# Shaping a minibinder for a CGNR zinc finger protein

The target is a CGNR zinc finger protein from Actinomycetota, or possibly one domain of it.

Target sequence: MDYEAYAEGAVELVNLDLDSVATVQALVRRRGWERLQARPRDLAELRKAQDRLAVVVDRSAAGDAAAVVREVNALLLAHPIRPQVAGHDARNWHLHVHDGGTVAETLIGEAIFGLAFLITELGADRLGRCEAPGCDRAYLDTSSNRSRRYCGTRCATRVNVAAHRRRQAAQSKP

Starting binder sequence: GEFDFSPSEQKKLKKKIFRKLLKKFQKKLKKLRKKAKKNGPDKEYYQAAAELYTLFLEQFAASI

Modelled complex:
């Protein structure tokens, strides 16, 4: 079971700039769903869900584990899932959360599915906001010691380089 | 894994995988319910988690 991949999908939705239907269609293509067509209705639904998913991230970052679970439960009630096993052989199967649903239903359902699994496998305190100056992107922390602080390598490198330069500048002053 | 299964064999395999996942989830829910009955600082969390997993399982099982 690859719950981390589904949970990362939820983080991707939170981080996406939902500015157009074309942005949604690009996401659909990245997920390999080339036959699904995004509609304006999907964009509107995704924007609403993004706001609610952002609340989950912020409650998790604040350490309010019960609130995280309540928000995910409310999302699952509002967006029922229909899990299906997909694939054509035993080694390359996966779960589909919606068969025949809209683009929005599929994306939201997979996000909620991933968050529900994340809570039961790793706990409700695994989502956070990037700590790099000027960045507030969400991230998933799967590290054993909960040590992740940045949304990715680019932000981590930016912070580390700036810290290094400050140390060098401090050392060179008379 | 380049071996093709017949449609009938694929359907059987999918059902077997699904039932295996369902049993795994039922075991996890049982553990959550047991923790939810214990008094302690995490009782409210385990109660909420058991409710979430009950709803999740109901939707999962309905797909068989």
């Amino acid at each position: 079971m690859d719950y981390e991949a589904y949970a990362e999908g939820a983080v991707e939705l939170v981080n996406l700039d939902l500015d157009s239907v074309a942005t949604v269609q690009a996401l659909v293509r990245r997920r390999g769903w080339e036959r699904l067509q995004a509609r304006p209705r999907d964009l509107a639904e995704l924007r609403k869900a993004q706001d609610r998913l952002a609340v989950v991230v912020d409650r998790s970052a604040a350490g309010d584990a019960a609130a995280v679970v309540r928000e995910v439960n409310a999302l699952l009630l509002a967006h029922p899932i229909r899990p299906q096993v997909a694939g054509h052989d035993a080694r390359n199967w996966h779960l589909h959360v919606h068969d025949g649903g809209t683009v929005a239903e599929t994306l939201i359902g997979e996000a909620i599915f991933g968050l529900a699994f994340l809570i039961t496998e790793l706990g409700a305190d695994r989502l956070g906001r990037c700590e790099a100056p000027g960045c507030d992107r969400a991230y998933l922390d799967t590290s054993s010691n909960r040590s992740r602080r940045y949304c990715g390598t680019r932000c981590a490198t930016r912070v580390n380089v700036a810290a290094h330069r400050r140390r060098q500048a401090a050392q060179s002053k008379p | 894994g380049e071996f093709d299964f017949s449609p009938s064999e694929q359907k059987k395999l999918k059902k077997k995988i699904f039932r295996k996942l369902l049993k795994k989830f039922q075991k996890k829910l049982k553990k959550l319910r047991k923790k939810a009955k214990k008094n302690g600082p995490d009782k409210e969390y385990y109660q909420a988690a058991a409710e979430l997993y009950t709803l999740f399982l109901e939707q999962f099982a309905a797909s068989i």

Every structure here is computed, and every statement about binding is inferred from those structures rather than measured.

## Trial 1: I17E, F18Y, L21K

Making I17E, F18Y and L21K in the binder's first helix brings a large predicted loss. Originally, I17 rests against target V85 and W93, F18 against target P83 and V85, and L21 against target M1, W93 and L95. The variant cannot be placed reliably. Putting two charges and a hydroxyl on this nonpolar patch probably makes it costly to bury. The starting binder remains the working design.

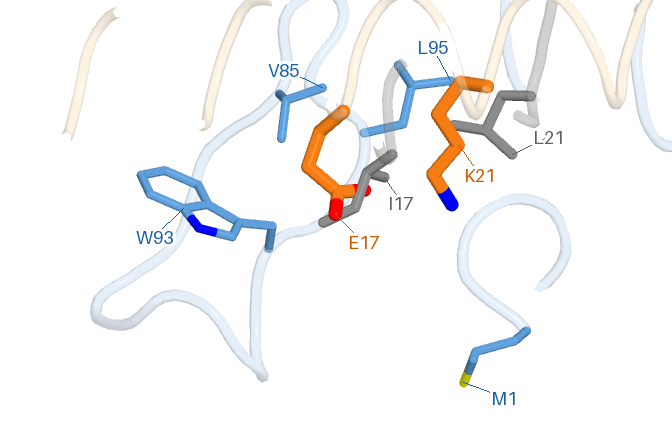
I17E and L21K near target M1, V85, W93 and L95, with old side chains in gray, new ones in orange and target residues in blue. Only one of the repeated predictions is pictured each time, with dashes for its possible hydrogen bonds; some don't hold up in repeat predictions, and the text doesn't count them.

## Trial 2: Q10R, F18T, E51S

With Q10R, F18T and E51S, the binder ranks worse. R10 adds a hydrogen bond to the backbone of target H88, and S51, like the glutamate before it, only grazes target N73. T18, however, trades the ring's contact with target P83 and V85 for a faint touch on V85. That lost nonpolar cover may outweigh the new bond. The edits are dropped.

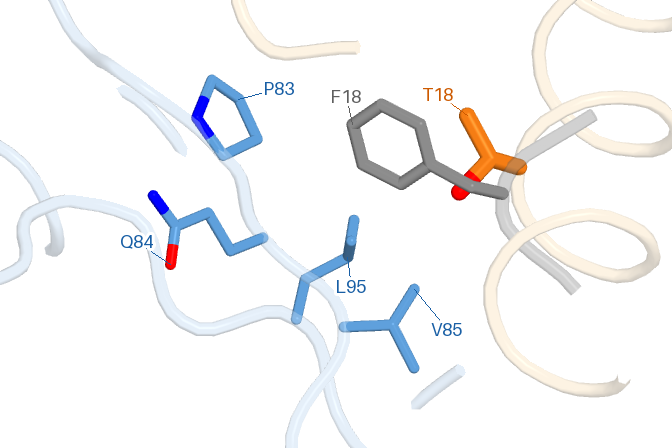
F18T beside target P83, Q84, V85 and L95.

## Trial 3: K28R, L52W, L55W

The combination of K28R, L52W and L55W is expected to be a much weaker binder and is discarded. Binder K28 forms a salt bridge with target E121, which arginine could in principle keep. On the second helix, L52 lies against target V69, V72 and N73, and L55 against target L76 and L77. No dependable complex emerges after the edits, plausibly because two tryptophans crowd the meeting helices.

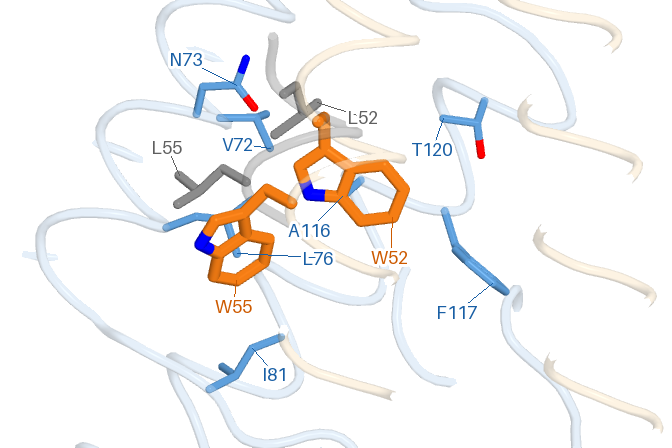
L52W and L55W among target V72, N73, L76, I81 and F117.

## Trial 4: L52S, S63T

L52S with S63T ranks far worse. Binder S63 touches target P83 and hydrogen-bonds to its backbone, and threonine retains a hydroxyl. Serine at 52 is the more drastic change, removing most of the side chain that covers target V69 and V72. The variant's position is uncertain, so this explanation is tentative. Neither edit is kept.

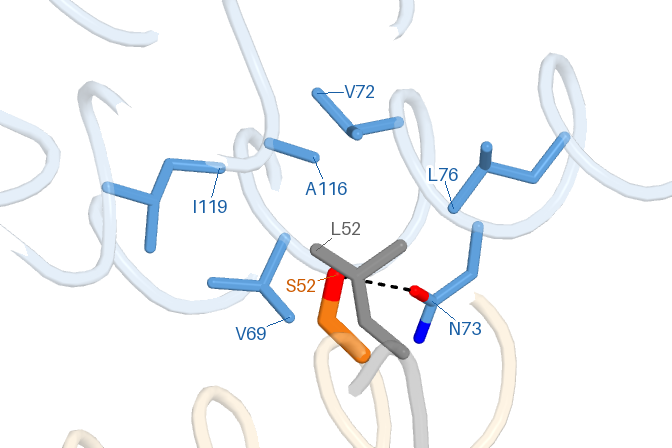
L52S facing target V69, V72, N73 and L76.

## Trial 5: F5E

The single edit F5E gives a predicted loss and is set aside. F5, in the binder's opening loop, has no consistent target contact, yet the glutamate variant has no well-defined placement. The contacts do not explain this, although repulsion from target D89 is conceivable.

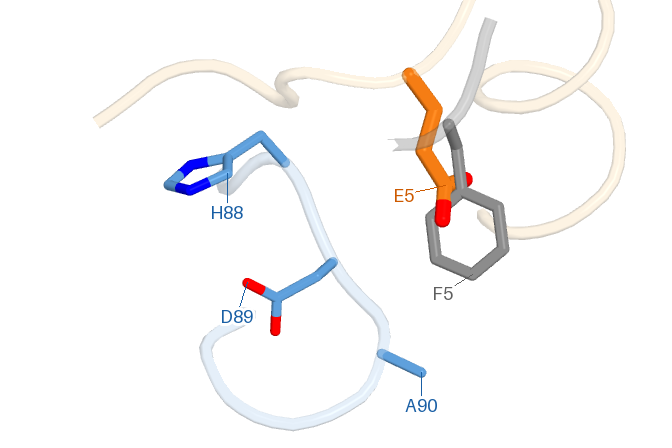
F5E near target H88, D89 and A90, with the variant laid onto the earlier design's pose.

## Trial 6: K28L, L52I

A large predicted loss follows K28L and L52I. The first removes the charge that pairs with target E121. The second keeps a nonpolar side chain for target V69 and V72 but moves its branch closer to the backbone, which may spoil the fit. Without a trustworthy complex the two effects cannot be separated, and the working design is unchanged.

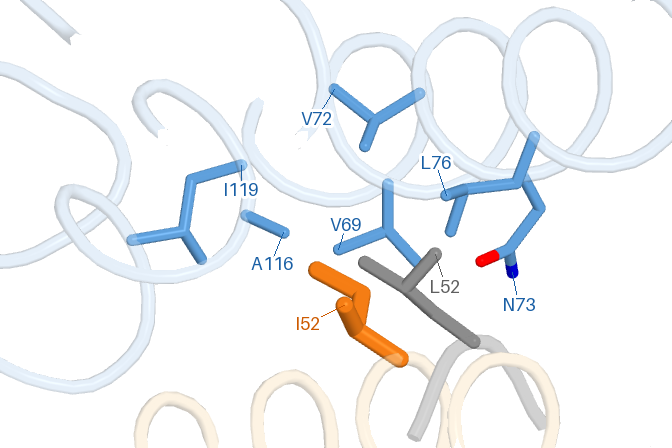
L52I opposite target V69, V72, N73 and L76.

## Trial 7: K28Y

K28Y alone is expected to make a stronger binder. The tyrosine gives up the salt bridge to target E121 and leans on target T120, while binder K24 takes over the pairing with E121. Binder F25 also reaches T120. Binder Y53 exchanges its packing there for a hydrogen bond to the backbone of target A116, and binder A48 leaves target V69. The benefit may come from adding a ring contact while a neighbor preserves the charge pair. This variant becomes the working design.

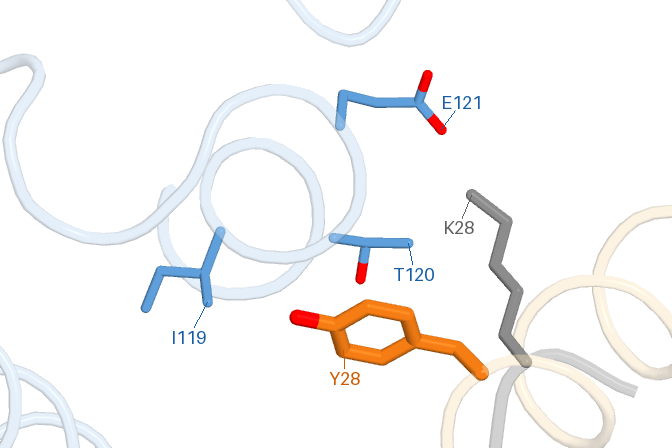
K28Y alongside target I119, T120 and E121.

## Trial 8: L13V, K14V, F56K

Together, L13V, K14V and F56K rank far worse and are not adopted. On the binder's first helix, L13 meets target A90 and K14 meets target V85. On the second, F56 sits among target L76, I81, F113 and A116. The variant has no credible placement. A lysine charge without a partner in that hydrophobic pocket is the likeliest cause, though valines also favor helices less.

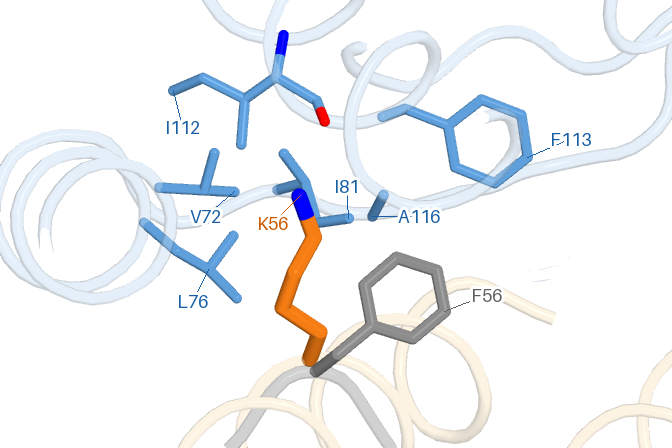
F56K among target L76, I81, F113 and A116, with the variant laid onto the earlier design's pose.

## Trial 9: L21I, Y45F, Y53P

The binder carrying L21I, Y45F and Y53P ranks worse. I21 keeps target M1 and adds target F117, while F45 covers target A65, A66 and V69 as tyrosine did. P53 loses the hydrogen bonds to target A116 and T120. The binder also shifts, its I17 leaving target V85 and its F18 leaving target P83. Proline, which disrupts helices, is a reasonable suspect. The edits go no further.

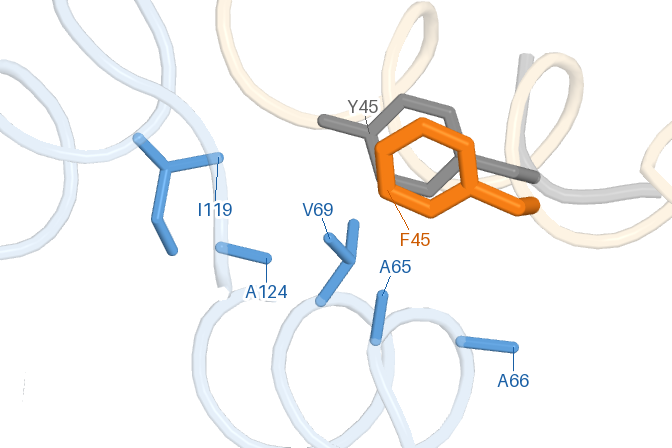
Y45F beside target A65, A66 and V69.

## Trial 10: E2D, Y45R

E2D and Y45R produce a large predicted loss. Binder E2, in the opening loop, only brushes target H88 and D89, whereas Y45 covers target A65, A66 and V69. These small nonpolar side chains offer arginine no charge partner, which may be why the variant finds no settled position. The pair is left behind.

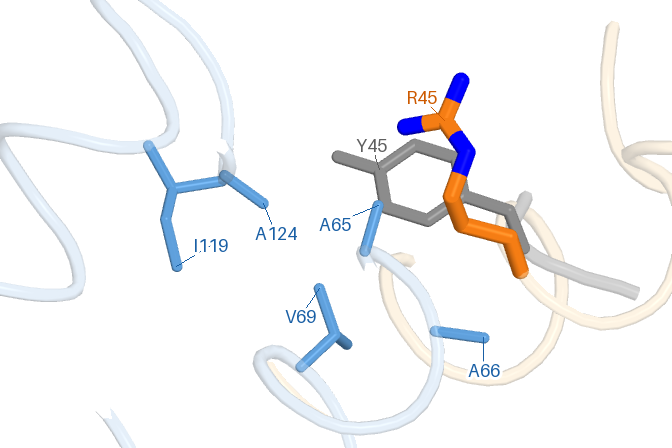
Y45R near target A65, A66 and V69, with the variant laid onto the earlier design's pose.

## Trial 11: I17V, Y53N, S63A

A much weaker binder is expected from I17V, Y53N and S63A. V17 still meets target V85 and W93, and A63 still meets target P83. The clearest change is at 53, where tyrosine hydrogen-bonds to target A116 and T120 but asparagine scarcely reaches T120. Binder L52 also loses target V72. New contacts from binder L13 and F18 apparently do not compensate, and the variant is rejected.

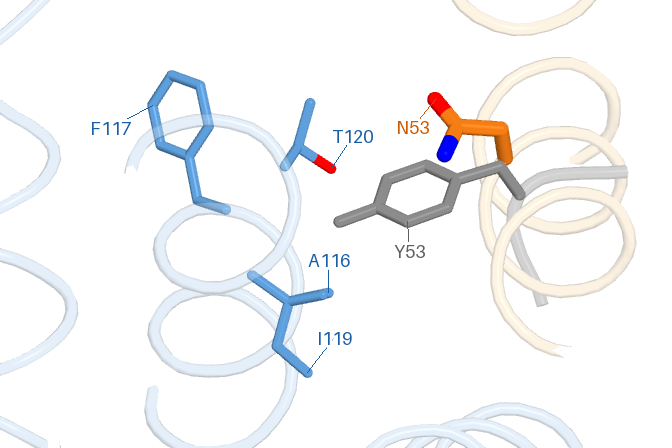
Y53N near target A116, F117, I119 and T120.

## Trial 12: L21A, L52F

Pairing L21A with L52F ranks far worse. Alanine shortens the side chain that reaches target M1, while phenylalanine puts a rigid ring where leucine fits against target V69, V72 and N73. No reliable arrangement is found. A gap under one helix or crowding under the other could be responsible, and both leucines stay.

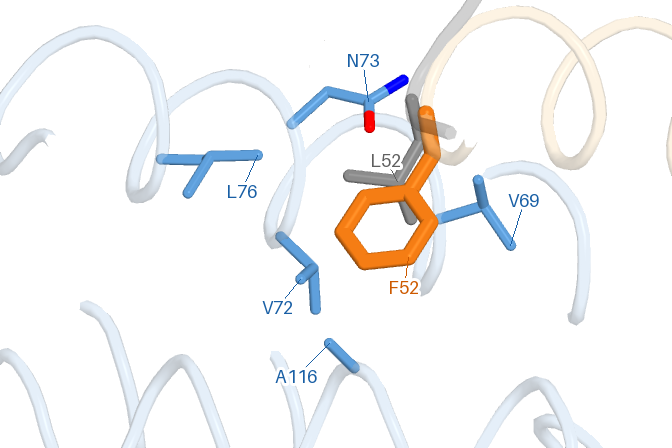
L52F facing target V69, V72, N73 and L76.

## Trial 13: Y28Q

On its own, Y28Q causes a large predicted loss. Glutamine makes only marginal contact with target T120, where the ring had rested. Binder F25 loses T120 too, and binder Y53 moves its packing from target A116 to T120, giving up a backbone hydrogen bond. In this setting, tyrosine seems to support its neighbors' contacts, and the working design retains it.

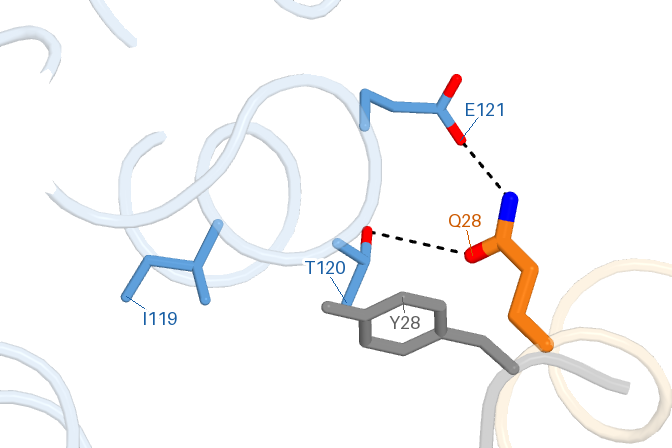
Y28Q next to target I119, T120 and E121.

## Trial 14: F3G, F5L

F3G and F5L, both in the binder's opening loop, yield a predicted gain. F3 has no lasting target contact, and the glycine replacing it lightly touches target D89. At position 5, contact moves from target A90 to D89, and binder Q10 now lies against target H88. A less bulky loop may settle more easily here, though neither edit can be credited alone. Both enter the working design.

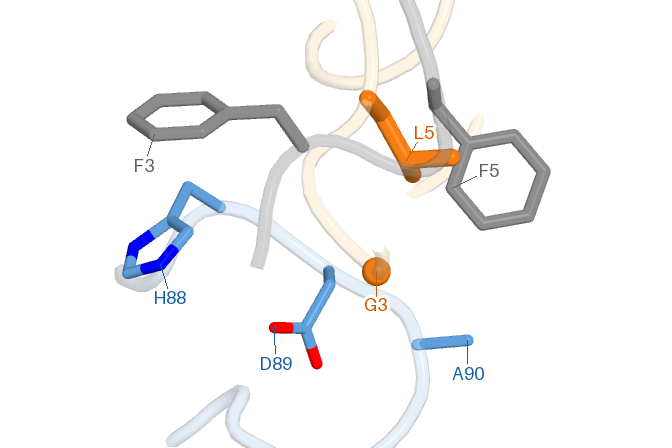
F3G and F5L beside target H88, D89 and A90.

## Trial 15: Y28Q, L55I, F56L

With Y28Q, L55I and F56L combined, the binder ranks better, and all three are carried forward. Q28 loses tyrosine's contact with target T120 and its hydrogen bond to the backbone of target I119. I55 keeps target L76 and L77 and adds target N73. L56 sits loosely near target L76, I81, A116, F117 and T120, where phenylalanine made firmer contact. Elsewhere, binder F18 gains target Q84 and L95, and binder A48 regains target V69.

Y28Q alone gave a large predicted loss in trial 13, so its effect apparently depends on context or is outweighed here. The reshaped second helix may let the whole binder seat differently.

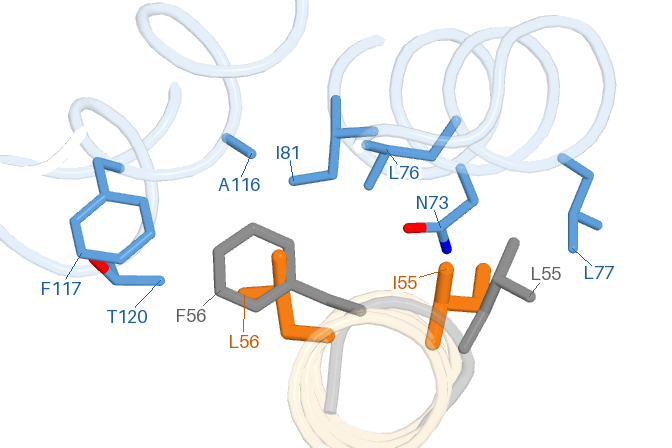
L55I and F56L among target N73, L76, L77, I81, A116 and F117.

## Trial 16: L52E, F60W

L52E plus F60W is expected to be a far weaker binder. Binder L52 now contacts target V69 and I119, and F60 nestles among target P83, L95, F113 and F117. The edits bring a charge to one nonpolar site and extra bulk to the other. Either could explain why the variant cannot be placed with confidence, and neither is retained.

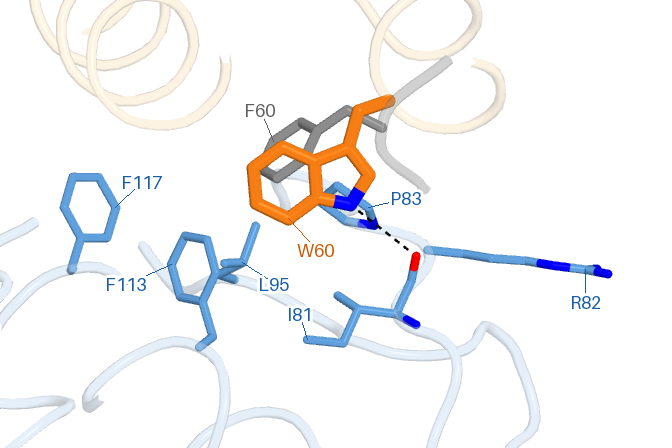
F60W among target P83, L95, F113 and F117.

## Trial 17: L5T, L56F

The edits L5T and L56F rank far worse. T5 loses leucine's contact with target H88, and binder Q10 loses its hydrogen bond to that histidine. The restored F56 presses on target I81, F113 and A116 more firmly than leucine does, so closer local contact is no guarantee of a better rank. The cause may lie in the loop, the pocket or both. The working design keeps its leucines.

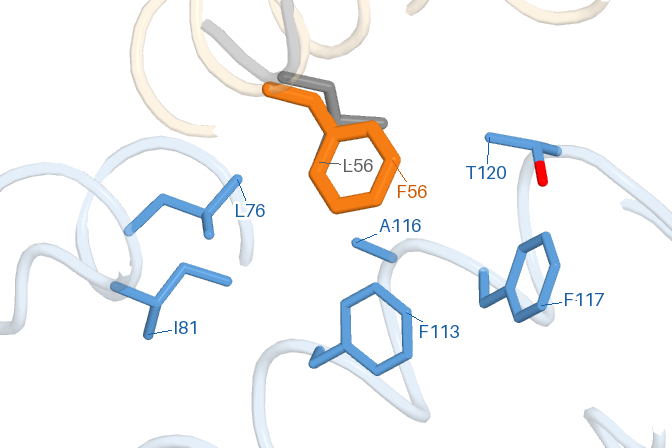
L56F among target L76, I81, F113 and A116.

## Trial 18: G1S, L13I

G1S and L13I leave the predicted ranking essentially unchanged. Binder position 1 stays clear of the target, while position 13 moves from target A90 to W93. Binder L5 picks up A90, Q10 swaps its hydrogen bond to target H88 for packing, and F18 loses target Q84 and L95. These exchanges appear to cancel, and the edits are not taken up.

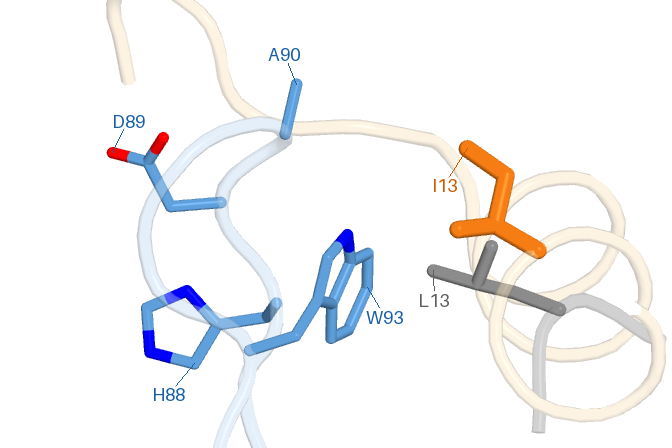
L13I near target H88, D89, A90 and W93.

## Trial 19: F25M, Y53S

F25M with Y53S brings a predicted loss. Binder F25 rests on target F117 and Y53 on target T120, but their replacements only skim those residues. Binder L56 draws closer to target L76 and A116, while binder Q10 loses its hydrogen bond to target H88. The two rings probably cover this stretch of target helix better, and both remain.

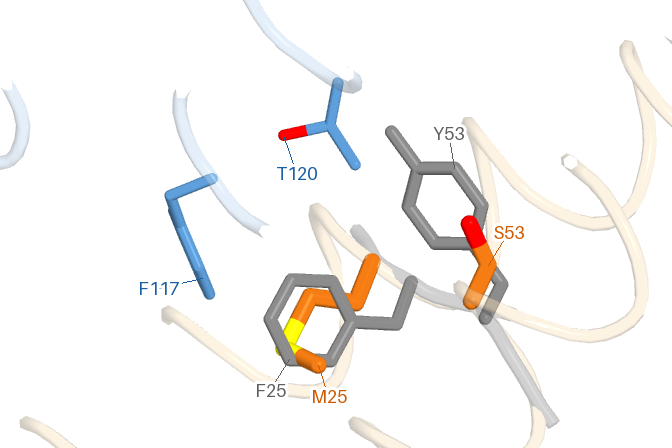
F25M and Y53S opposite target F117 and T120.

## What this target wants from a binder

The best design overall comes from trial 15. It differs from the start by F3G, F5L, K28Q, L55I and F56L, ranks far better, and has a confidently predicted interface.

Final binder sequence: GEGDLSPSEQKKLKKKIFRKLLKKFQKQLKKLRKKAKKNGPDKEYYQAAAELYTILLEQFAASI

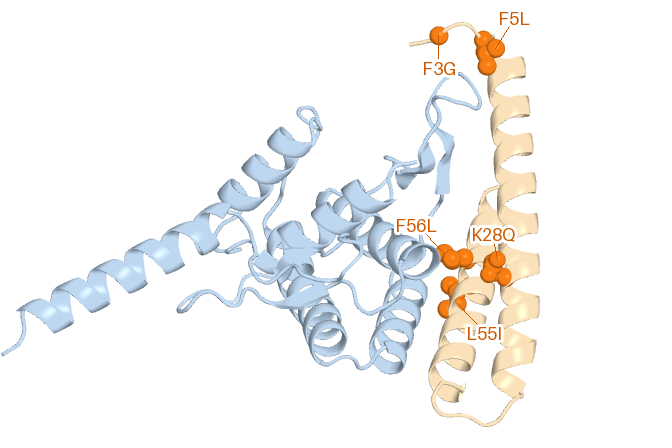
The whole final complex, with the target in pale blue, the binder in pale orange and side chains that differ from the start as orange spheres.

The predictions favor two helices with a largely nonpolar binding face, though most edits came in groups and individual preferences are inferred. On the binder's first helix, hydrophobic I17, F18 and L21 cover target P83, V85, W93 and L95, and aromatic F25 meets target F117. On the second, the favored arrangement has a ring at 45 over target A65, A66 and V69, leucine at 52 against target V69 and I119, tyrosine at 53 by target T120, and phenylalanine at 60 among target P83, L95, F113 and F117. Medium-sized aliphatic side chains suit binder positions 55 and 56, near target L76, and position 5, by target H88.

Polar contacts complete the modelled interface. Binder K24 and E44 pair with target E121 and R70, Q10 hydrogen-bonds to target H88, and K14 and Q59 hydrogen-bond to target backbone. The choice at binder position 28 appears to depend on the surrounding design.

The predictions argue against charges on the nonpolar face or glutamate at 5, tryptophans in the contact sites of the second helix, and small side chains at 18 or 53. Replacing binder L52 deserves particular caution, since every variant that did so, always alongside another edit, ranks far worse.